The site on ApaG, a Co2+/Mg2+ efflux protein from Bacteroidota, poses a problem of mixed chemistry. Its strands and adjoining loops present aromatic and aliphatic side chains among acidic and basic ones, so a binder has to cover nonpolar surface while accommodating charges of both signs. All structures and binding outcomes described here are computed predictions, and none comes from a laboratory measurement.

Target sequence: MITAITEGIKISVESHYKSEYSRIDGSTYYFDYRISIENRNPFTVQLMRRDWFIYDSLDAPKYVSGEGVVGQQPILEPGEIYTYSSGCELSSEIGYMTGHYTFQVTASGKEFPVMIPRFELILPAKLN

Starting design, a helical minibinder of 87 residues: RSAASAEDWERLEALADEMFAVIRNSLDSPAGKARLLELAREYKEEARRAGLSAKAYPSLKEEIRRGKITKETARRYVLAMMFANPH

Backbone model:
């Protein structure tokens, strides 16, 4: 599990290789990840957008951006935690993801970036 | 409707795991195809109850009925259903 804090927003990421979700012929490698977002601020925020950078050792890097996460723009009151799961397919056994969320302070409309800590997408056998 | 909970994601993961097991082990049989459809229906219902986006999914039932389903196409439909809004 990898954790980072930006502007009072705590991001925690846990990821796993999912062989059962991968292509049978071994041409793609599926990894899931679960992200927990905790608002440690005394003010309410909303997750507005995500920006992902996906690095695959055998492919060109990919950039993915859009509104919210998994179809939601969660509003987090002080102390509230939001958790979601998603996944990523690589063409290789080794890569990583990184990026940021854009949050908004609901009362003022001010936006600020929140770092997503880099997490590795590596088959367990390759970690040796 | 509140945001999906950790328990909601755990239930969805359990259903996804079972769908992929059917794809890998049982898809060639009529019983396996029927089980996959049942699990896909349950996944969509659980996602709806958790407040997740109900974007249009590929029609798995139509692909099975037309005899076009393979392990790879079934895998793609399940992933598309799970990640209607990826990342």
């Amino acid at each position: 599990m990898i954790t980072a804090i930006t502007e009072g927003i705590k991001i925690s990421v846990e990821s796993h290789y999912k062989s059962e979700y991968s292509r049978i012929d071994g041409s793609t490698y599926y990894f899931d990840y679960r992200i927990s977002i905790e608002n440690r601020n005394p003010f309410t925020v909303q997750l507005m957008r995500r920006d992902w950078f996906i690095y695959d050792s055998l492919d060109a890097p990919k950039y993915v951006s859009g509104e919210g996460v998994v179809g939601q723009q969660p509003i987090l009151e002080p102390g509230e935690i939001y958790t979601y799961s998603s996944g990523c397919e690589l063409s290789s056994e080794i890569g990583y993801m990184t990026g940021h969320y854009t949050f908004q302070v609901t009362a003022s409309g001010k936006e600020f970036p929140v770092m997503i800590p880099r997490f590795e997408l590596i088959l367990p056998a390759k970690l040796n | 409707r509140s945001a999906a909970s950790a328990e909601d994601w755990e239930r969805l993961e359990a259903l996804a795991d079972e769908m992929f097991a059917v794809i890998r082990n049982s898809l060639d049989s009529p019983a396996g195809k029927a089980r996959l459809l049942e699990l896909a229906r349950e996944y969509k219902e659980e996602a709806r109850r958790a407040g997740l986006s109900a974007k249009a999914y590929p029609s798995l039932k139509e692909e099975i009925r037309r005899g076009k389903i393979t392990k790879e196409t079934a895998r793609r439909y399940v992933l598309a259903m799970m990640f209607a809004n990826p990342h």

Each candidate carries a few swaps in the binder and is compared with the running best, which is initially the starting design.

## Candidate 1: E72Q/L79V

E72Q/L79V is predicted to be strongly deleterious. Both positions lie in binder helix 4, where E72 forms a salt bridge with target R23 and L79 packs against target Y30. Glutamine removes the charge, while valine is shorter and less suited to a helix. Either could loosen this helix's hold, but the candidate has no reliable bound arrangement in which to check.

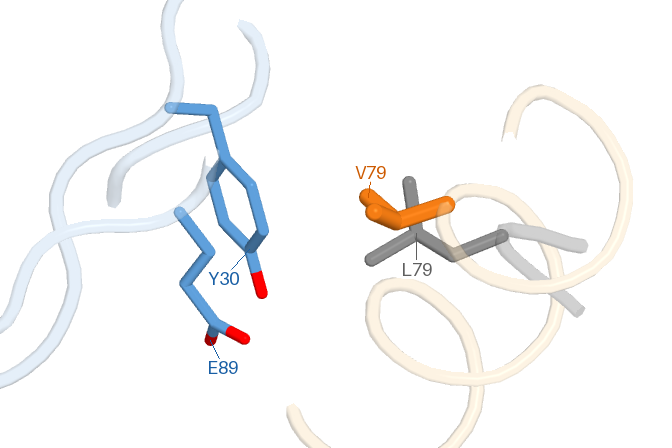
L79V is shown with target Y30 and E89, with the old side chain gray, the new one orange and target residues blue. Here and below, any dashes link polar atoms that lie close in one sampled model; some don't hold up in repeat predictions, and the text doesn't count them.

## Candidate 2: R24N/M82F

R24N/M82F is a poorer predicted binder. In helix 1, R24 lies against target E20 and hydrogen bonds to the backbone of target S19; the shorter asparagine bonds to the E20 backbone instead. In helix 4, M82 packs on target Y21, whereas phenylalanine finds no consistent partner, perhaps because a rigid ring adapts less readily. The salt bridge from binder E13 to target K18 also disappears, as does binder K71's contact with target I24.

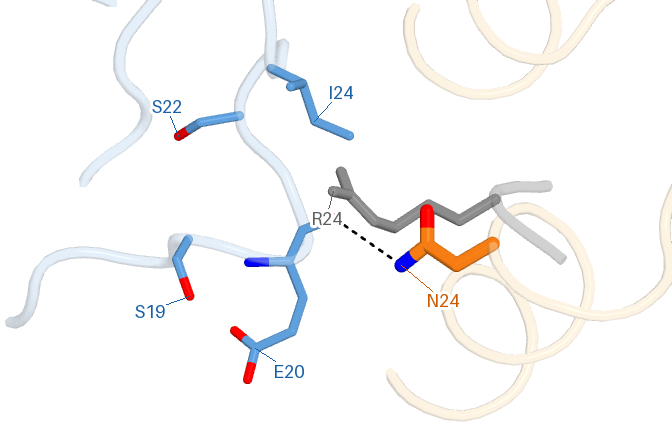
R24N is shown with target S19, E20, S22 and I24.

## Candidate 3: W9Q/H87F

The predicted effect of W9Q/H87F is large and negative. W9, in helix 1, covers target V70, Y84 and S85 and hydrogen bonds to the target's T83 backbone. The C-terminal H87 sits among target W52, I54, V64 and C88 and hydrogen bonds to target Y33. Glutamine gives up the broad indole surface, and phenylalanine lacks histidine's polar nitrogens. No dependable complex emerges, and either loss could be responsible.

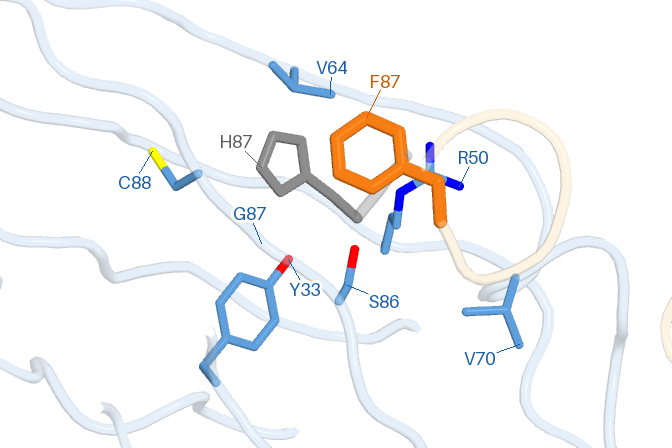
H87F is shown with target Y33, R50, V64, V70, S86, G87 and C88.

## Candidate 4: E13K/P86V

E13K/P86V is expected to be a much weaker binder. E13, in helix 1, forms salt bridges with target K18 and R34, though it also lies near target D32. Lysine would face both basic residues with a like charge, a plausible reason that the binder's placement becomes uncertain. Valine also removes the ring constraint of P86, a tail residue whose backbone bonds to target R50.

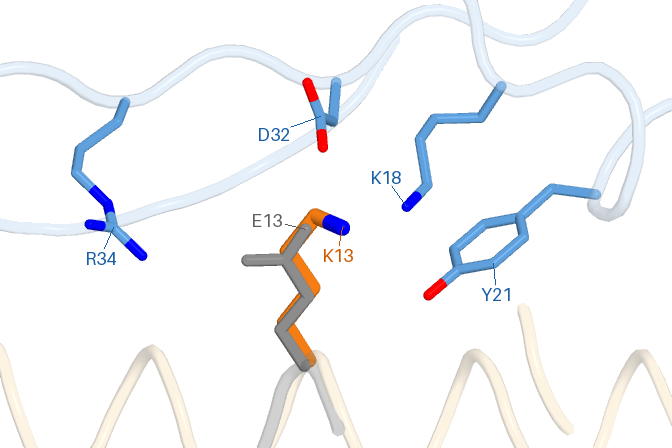
E13K, laid onto the earlier design's pose, is shown with target K18, Y21, D32 and R34.

## Candidate 5: W9Q/K71F/H87M

W9Q/K71F/H87M is a far poorer predicted binder, with no well-defined position on the target. Methionine could suit the nonpolar surroundings of binder H87 but cannot be expected to reproduce its bond to target Y33. Phenylalanine replaces the flexible helix 4 lysine that touches target I24. Because W9Q recurs, the loss of tryptophan remains entangled with the loss of histidine.

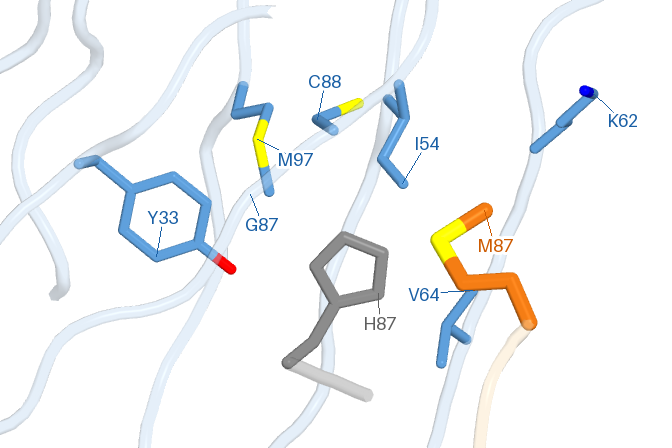
H87M, laid onto the earlier design's pose, is shown with target Y33, I54, K62, V64, G87, C88 and M97.

## Candidate 6: F20W/L52Q

F20W/L52Q is predicted to be deleterious. F20, in helix 1, packs on target E20 and Y21, and the bulkier tryptophan retains only Y21. Loop residue 52 trades leucine's packing on target Q72 for a hydrogen bond to the target's T83 backbone. The binder shifts: its W9 leaves target V70 and T83 and meets R34, and its A3 leaves target Y82. New contacts, including binder L79 with target Y21, apparently fail to compensate.

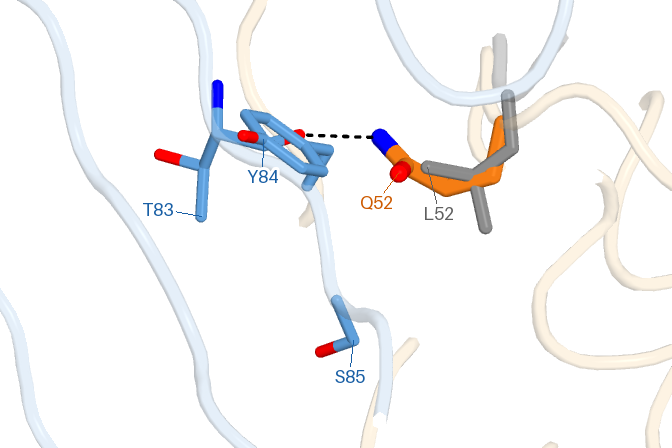
L52Q, with the old binder laid onto the new pose, is shown with target T83, Y84 and S85.

## Candidate 7: L52I/H87K

For L52I/H87K, the predicted effect is strongly negative, and the docking is unresolved. Isoleucine keeps the nonpolar character of the leucine beside target Q72, though it branches closer to the backbone. Lysine is the more drastic swap, bringing a positive charge to the largely hydrophobic pocket around target W52 and V64. It is the likelier cause, although it is not tested alone.

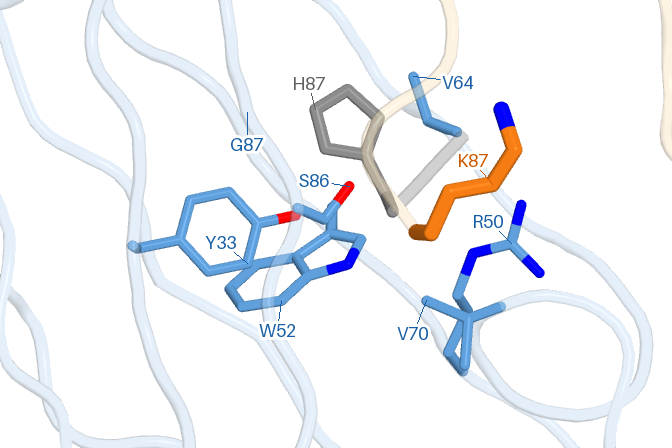
H87K is shown with target Y33, R50, W52, V64, V70, S86 and G87.

## Candidate 8: E10R/L79Y

E10R/L79Y is expected to bind far more weakly. E10, in helix 1, pairs with target R34, so arginine turns an attraction into a probable repulsion. Tyrosine needs more room than the leucine that rests on target Y30. Both are reasonable explanations, and the modelled complex is too uncertain to separate them.

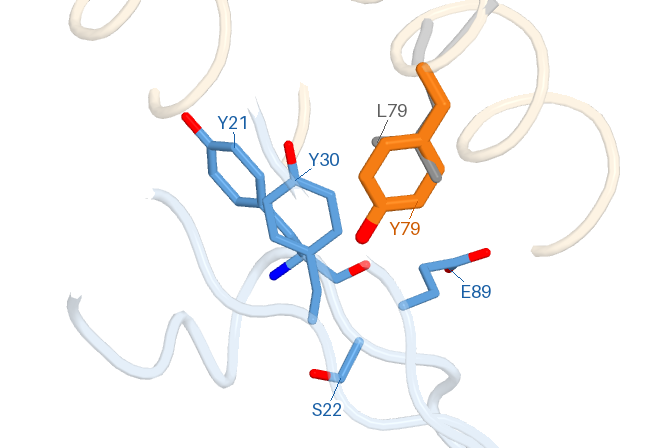
L79Y, laid onto the earlier design's pose, is shown with target Y21, S22, Y30 and E89.

## Candidate 9: D17Y/N85D

D17Y/N85D is predicted to be highly deleterious. D17, in helix 1, forms a salt bridge with target K18 and hydrogen bonds with target Y21; tyrosine replaces that compact carboxylate with a large neutral ring. In the tail, N85 lies against target V70 and G71, where a new charge may be costly to shield from water. The candidate settles into no credible binding mode.

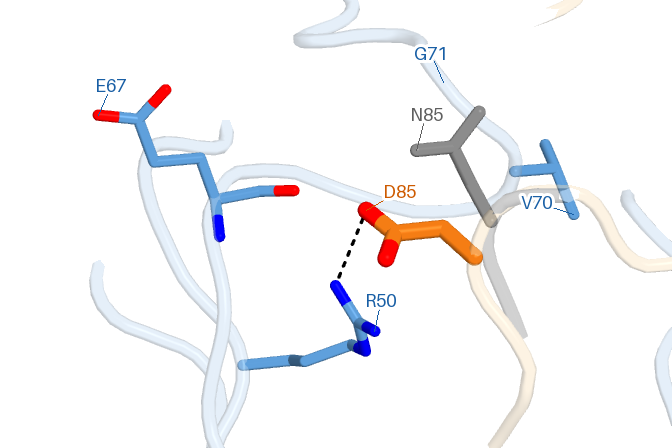
N85D is shown with target R50, E67, V70 and G71.

## Candidate 10: D17A/F20I/L79M

D17A/F20I/L79M is a much poorer predicted binder. Alanine deletes the carboxylate that engages target K18, while isoleucine and methionine keep nonpolar side chains at the positions facing target Y21 and Y30. No trustworthy placement is found. A second large loss involving binder D17 suggests that its acid matters, though other swaps accompany it both times.

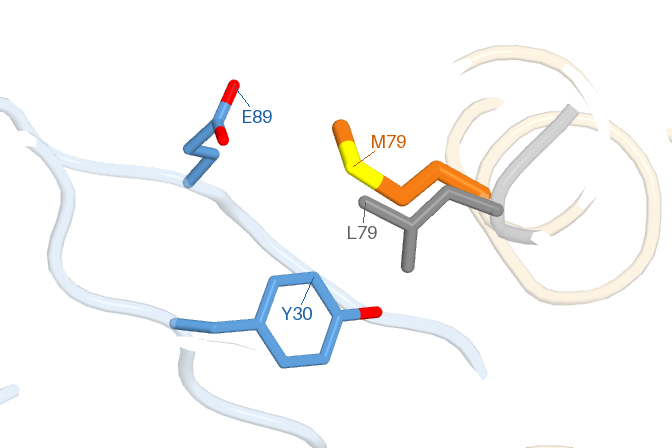
L79M is shown with target Y30 and E89.

## Candidate 11: A4V/R75A

A4V/R75A has a large negative predicted effect. A4, near the binder's N-terminus, only grazes target Q72, Y82 and T83. R75, in helix 4, forms a salt bridge with target E89, bonds to the backbone of target Y21 and packs against target R23 despite their like charges. Alanine can do none of this, which makes it the more probable reason that the complex is poorly defined.

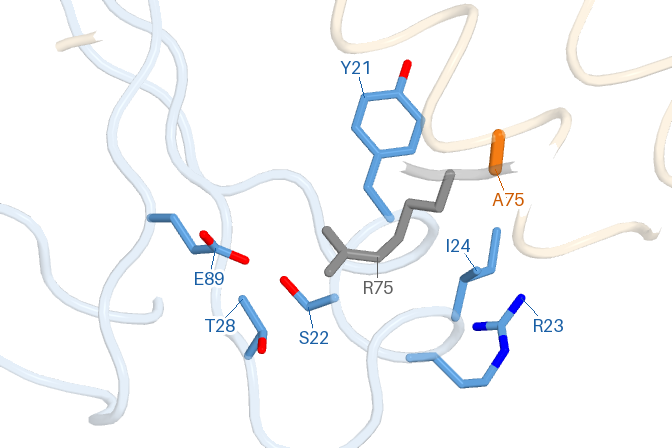
R75A is shown with target Y21, S22, R23, I24, T28 and E89.

## Candidate 12: F20G/L52E

F20G/L52E is expected to be a far weaker binder, and its orientation cannot be assigned. Glycine removes the side chain that covers target E20 and Y21 and tends to destabilize helices. Glutamate puts a charge where leucine packs on target Q72. Both swaps sacrifice nonpolar surface, which may account for the result.

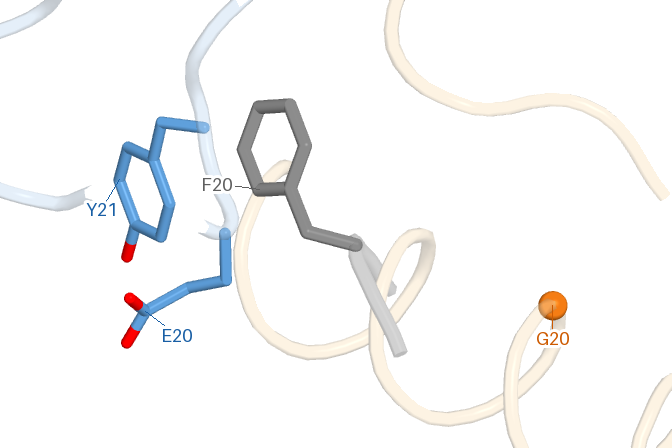
F20G, laid onto the earlier design's pose, is shown with target E20 and Y21.

## Candidate 13: F20Y/L52A

F20Y/L52A is predicted to be severely deleterious. Tyrosine adds a hydroxyl to the ring beside target E20 and Y21, and alanine shortens the loop's reach toward target Q72. Crowding at one site or lost packing at the other is possible, but no firm bound structure is available to explain so large a loss.

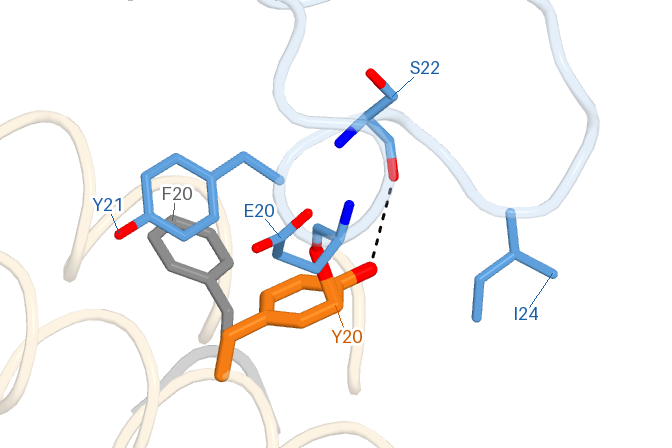
F20Y is shown with target E20, Y21, S22 and I24.

## Candidate 14: E10D/E13D

E10D/E13D is predicted to be beneficial and becomes the running best. Both helix 1 acids shorten by a methylene and keep their salt bridges to target R34. Position 13 gives up target K18, no longer lies close to the like-charged target D32, and gains a hydrogen bond to target S85. Shorter acids may therefore fit this strand surface better. The gain comes despite losses in the tail, including the bonds from binder P86 to target R50 and from binder H87 to target Y33.

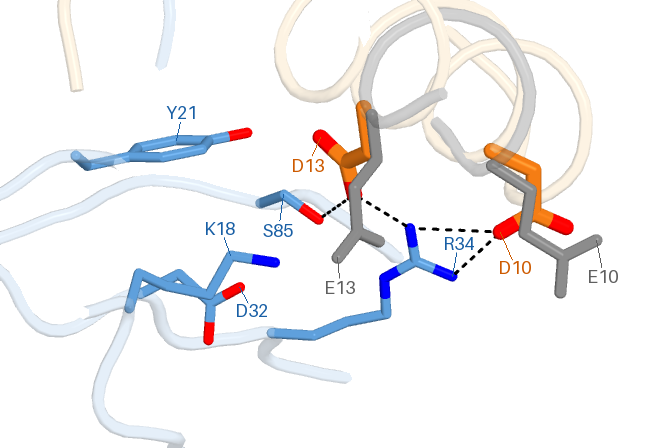
E10D and E13D are shown with target K18, Y21, D32, R34 and S85.

## Candidate 15: F20I/S53P/P86D

F20I/S53P/P86D is a better predicted binder, and all three swaps are carried forward. Isoleucine preserves the packing on target E20 and Y21, so an aromatic ring is not required there and F20I is unlikely to explain candidate 10 alone. Proline gives loop position 53 a contact with target G71 that serine lacks. Position 86 leaves G71 and regains its backbone bond to target R50.

The tail rearranges, with binder F83 moving from target Y30 and G87 to V70 and S86, and binder A84 taking over Y30. Removing the tail proline may permit this, but no single swap can be credited.

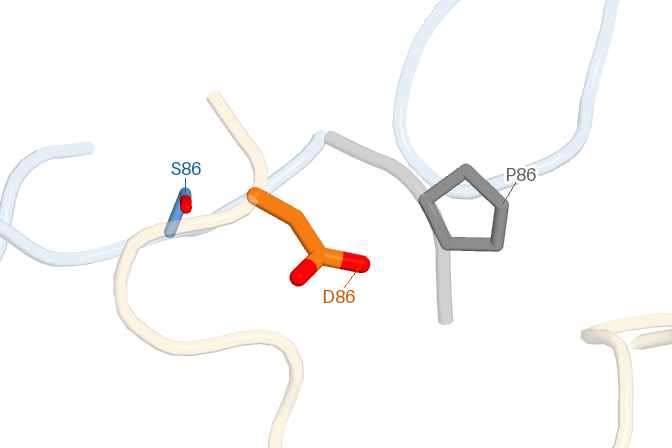
P86D, with the old binder laid onto the new pose, is shown with target S86.

## Candidate 16: D10N/R75F/F83L

D10N/R75F/F83L is expected to be a much weaker binder than the running best. Asparagine neutralizes a partner of target R34, phenylalanine cannot make arginine's bonds to target E89 and Y21, and leucine replaces the ring lying on target V70. The docking becomes unreliable. Removing salt bridges from both helix 1 and helix 4 is a likely cause, consistent with candidates 8 and 11.

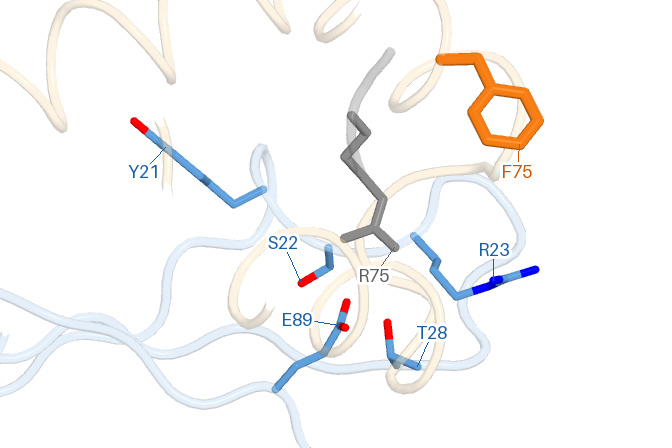
R75F, laid onto the earlier design's pose, is shown with target Y21, S22, R23, T28 and E89.

## Candidate 17: P53S/F83G

The predicted effect of P53S/F83G is positive, and both swaps are kept. Restoring serine removes the contact with target G71. Glycine gives up F83's packing on target V70 and its backbone bond to target S86, which it now only brushes. Elsewhere, binder N85 hydrogen bonds to target E89, binder L79 packs against the same glutamate, and the binder's A50 backbone bonds to target Q72, while binder H87 loses backbone bonds to target Y84 and S86. Glycine's flexibility may help the tail settle, although the reversion could also contribute.

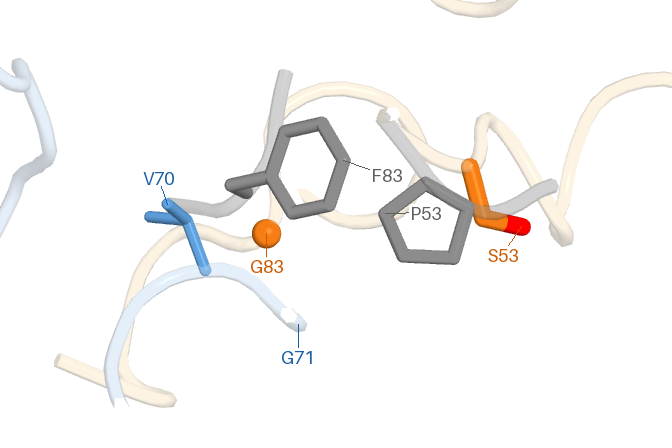
F83G and P53S are shown with target V70 and G71.

## What the target favors

The best design overall is candidate 17, which differs from the start by E10D/E13D/F20I/F83G/P86D. It is a far better predicted binder than the starting design, with a confidently modelled interface.

Final sequence: RSAASAEDWDRLDALADEMIAVIRNSLDSPAGKARLLELAREYKEEARRAGLSAKAYPSLKEEIRRGKITKETARRYVLAMMGANDH

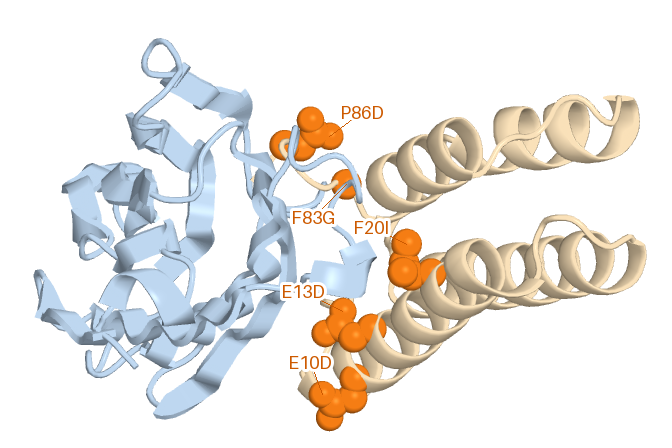
The final complex is shown with the target pale blue, the binder pale orange and the side chains that differ from the start as orange spheres.

Because swaps are always made in groups, the preferences at individual positions are inferences. On helix 1, the predictions favor short acids at 10 and 13 facing target R34, and aspartate at 17 for target K18 and Y21. They also favor tryptophan at 9 across target V70, Y84 and S85, and a hydrophobic side chain such as isoleucine at 20 against target Y21, with R24 retained beside target E20.

On helix 4, the favored arrangement pairs E72 with target R23 and R75 with target E89, while L79 and M82 cover target Y30 and Y21. Binder L52 packs on target V70 and Q72. The tail does best with glycine at 83 and aspartate at 86, leaving N85 to bond with target E89. Terminal histidine supplies both packing among target W52, I54, V64 and M97 and a hydrogen bond to target Y33.

The predictions disfavor designs that neutralize or reverse the salt-bridging residues, enlarge or delete the side chain at 20, or replace W9, L52, L79 or H87. The favored swaps preserve the charge pairs and nonpolar anchors while adjusting side-chain size and the freedom of the tail.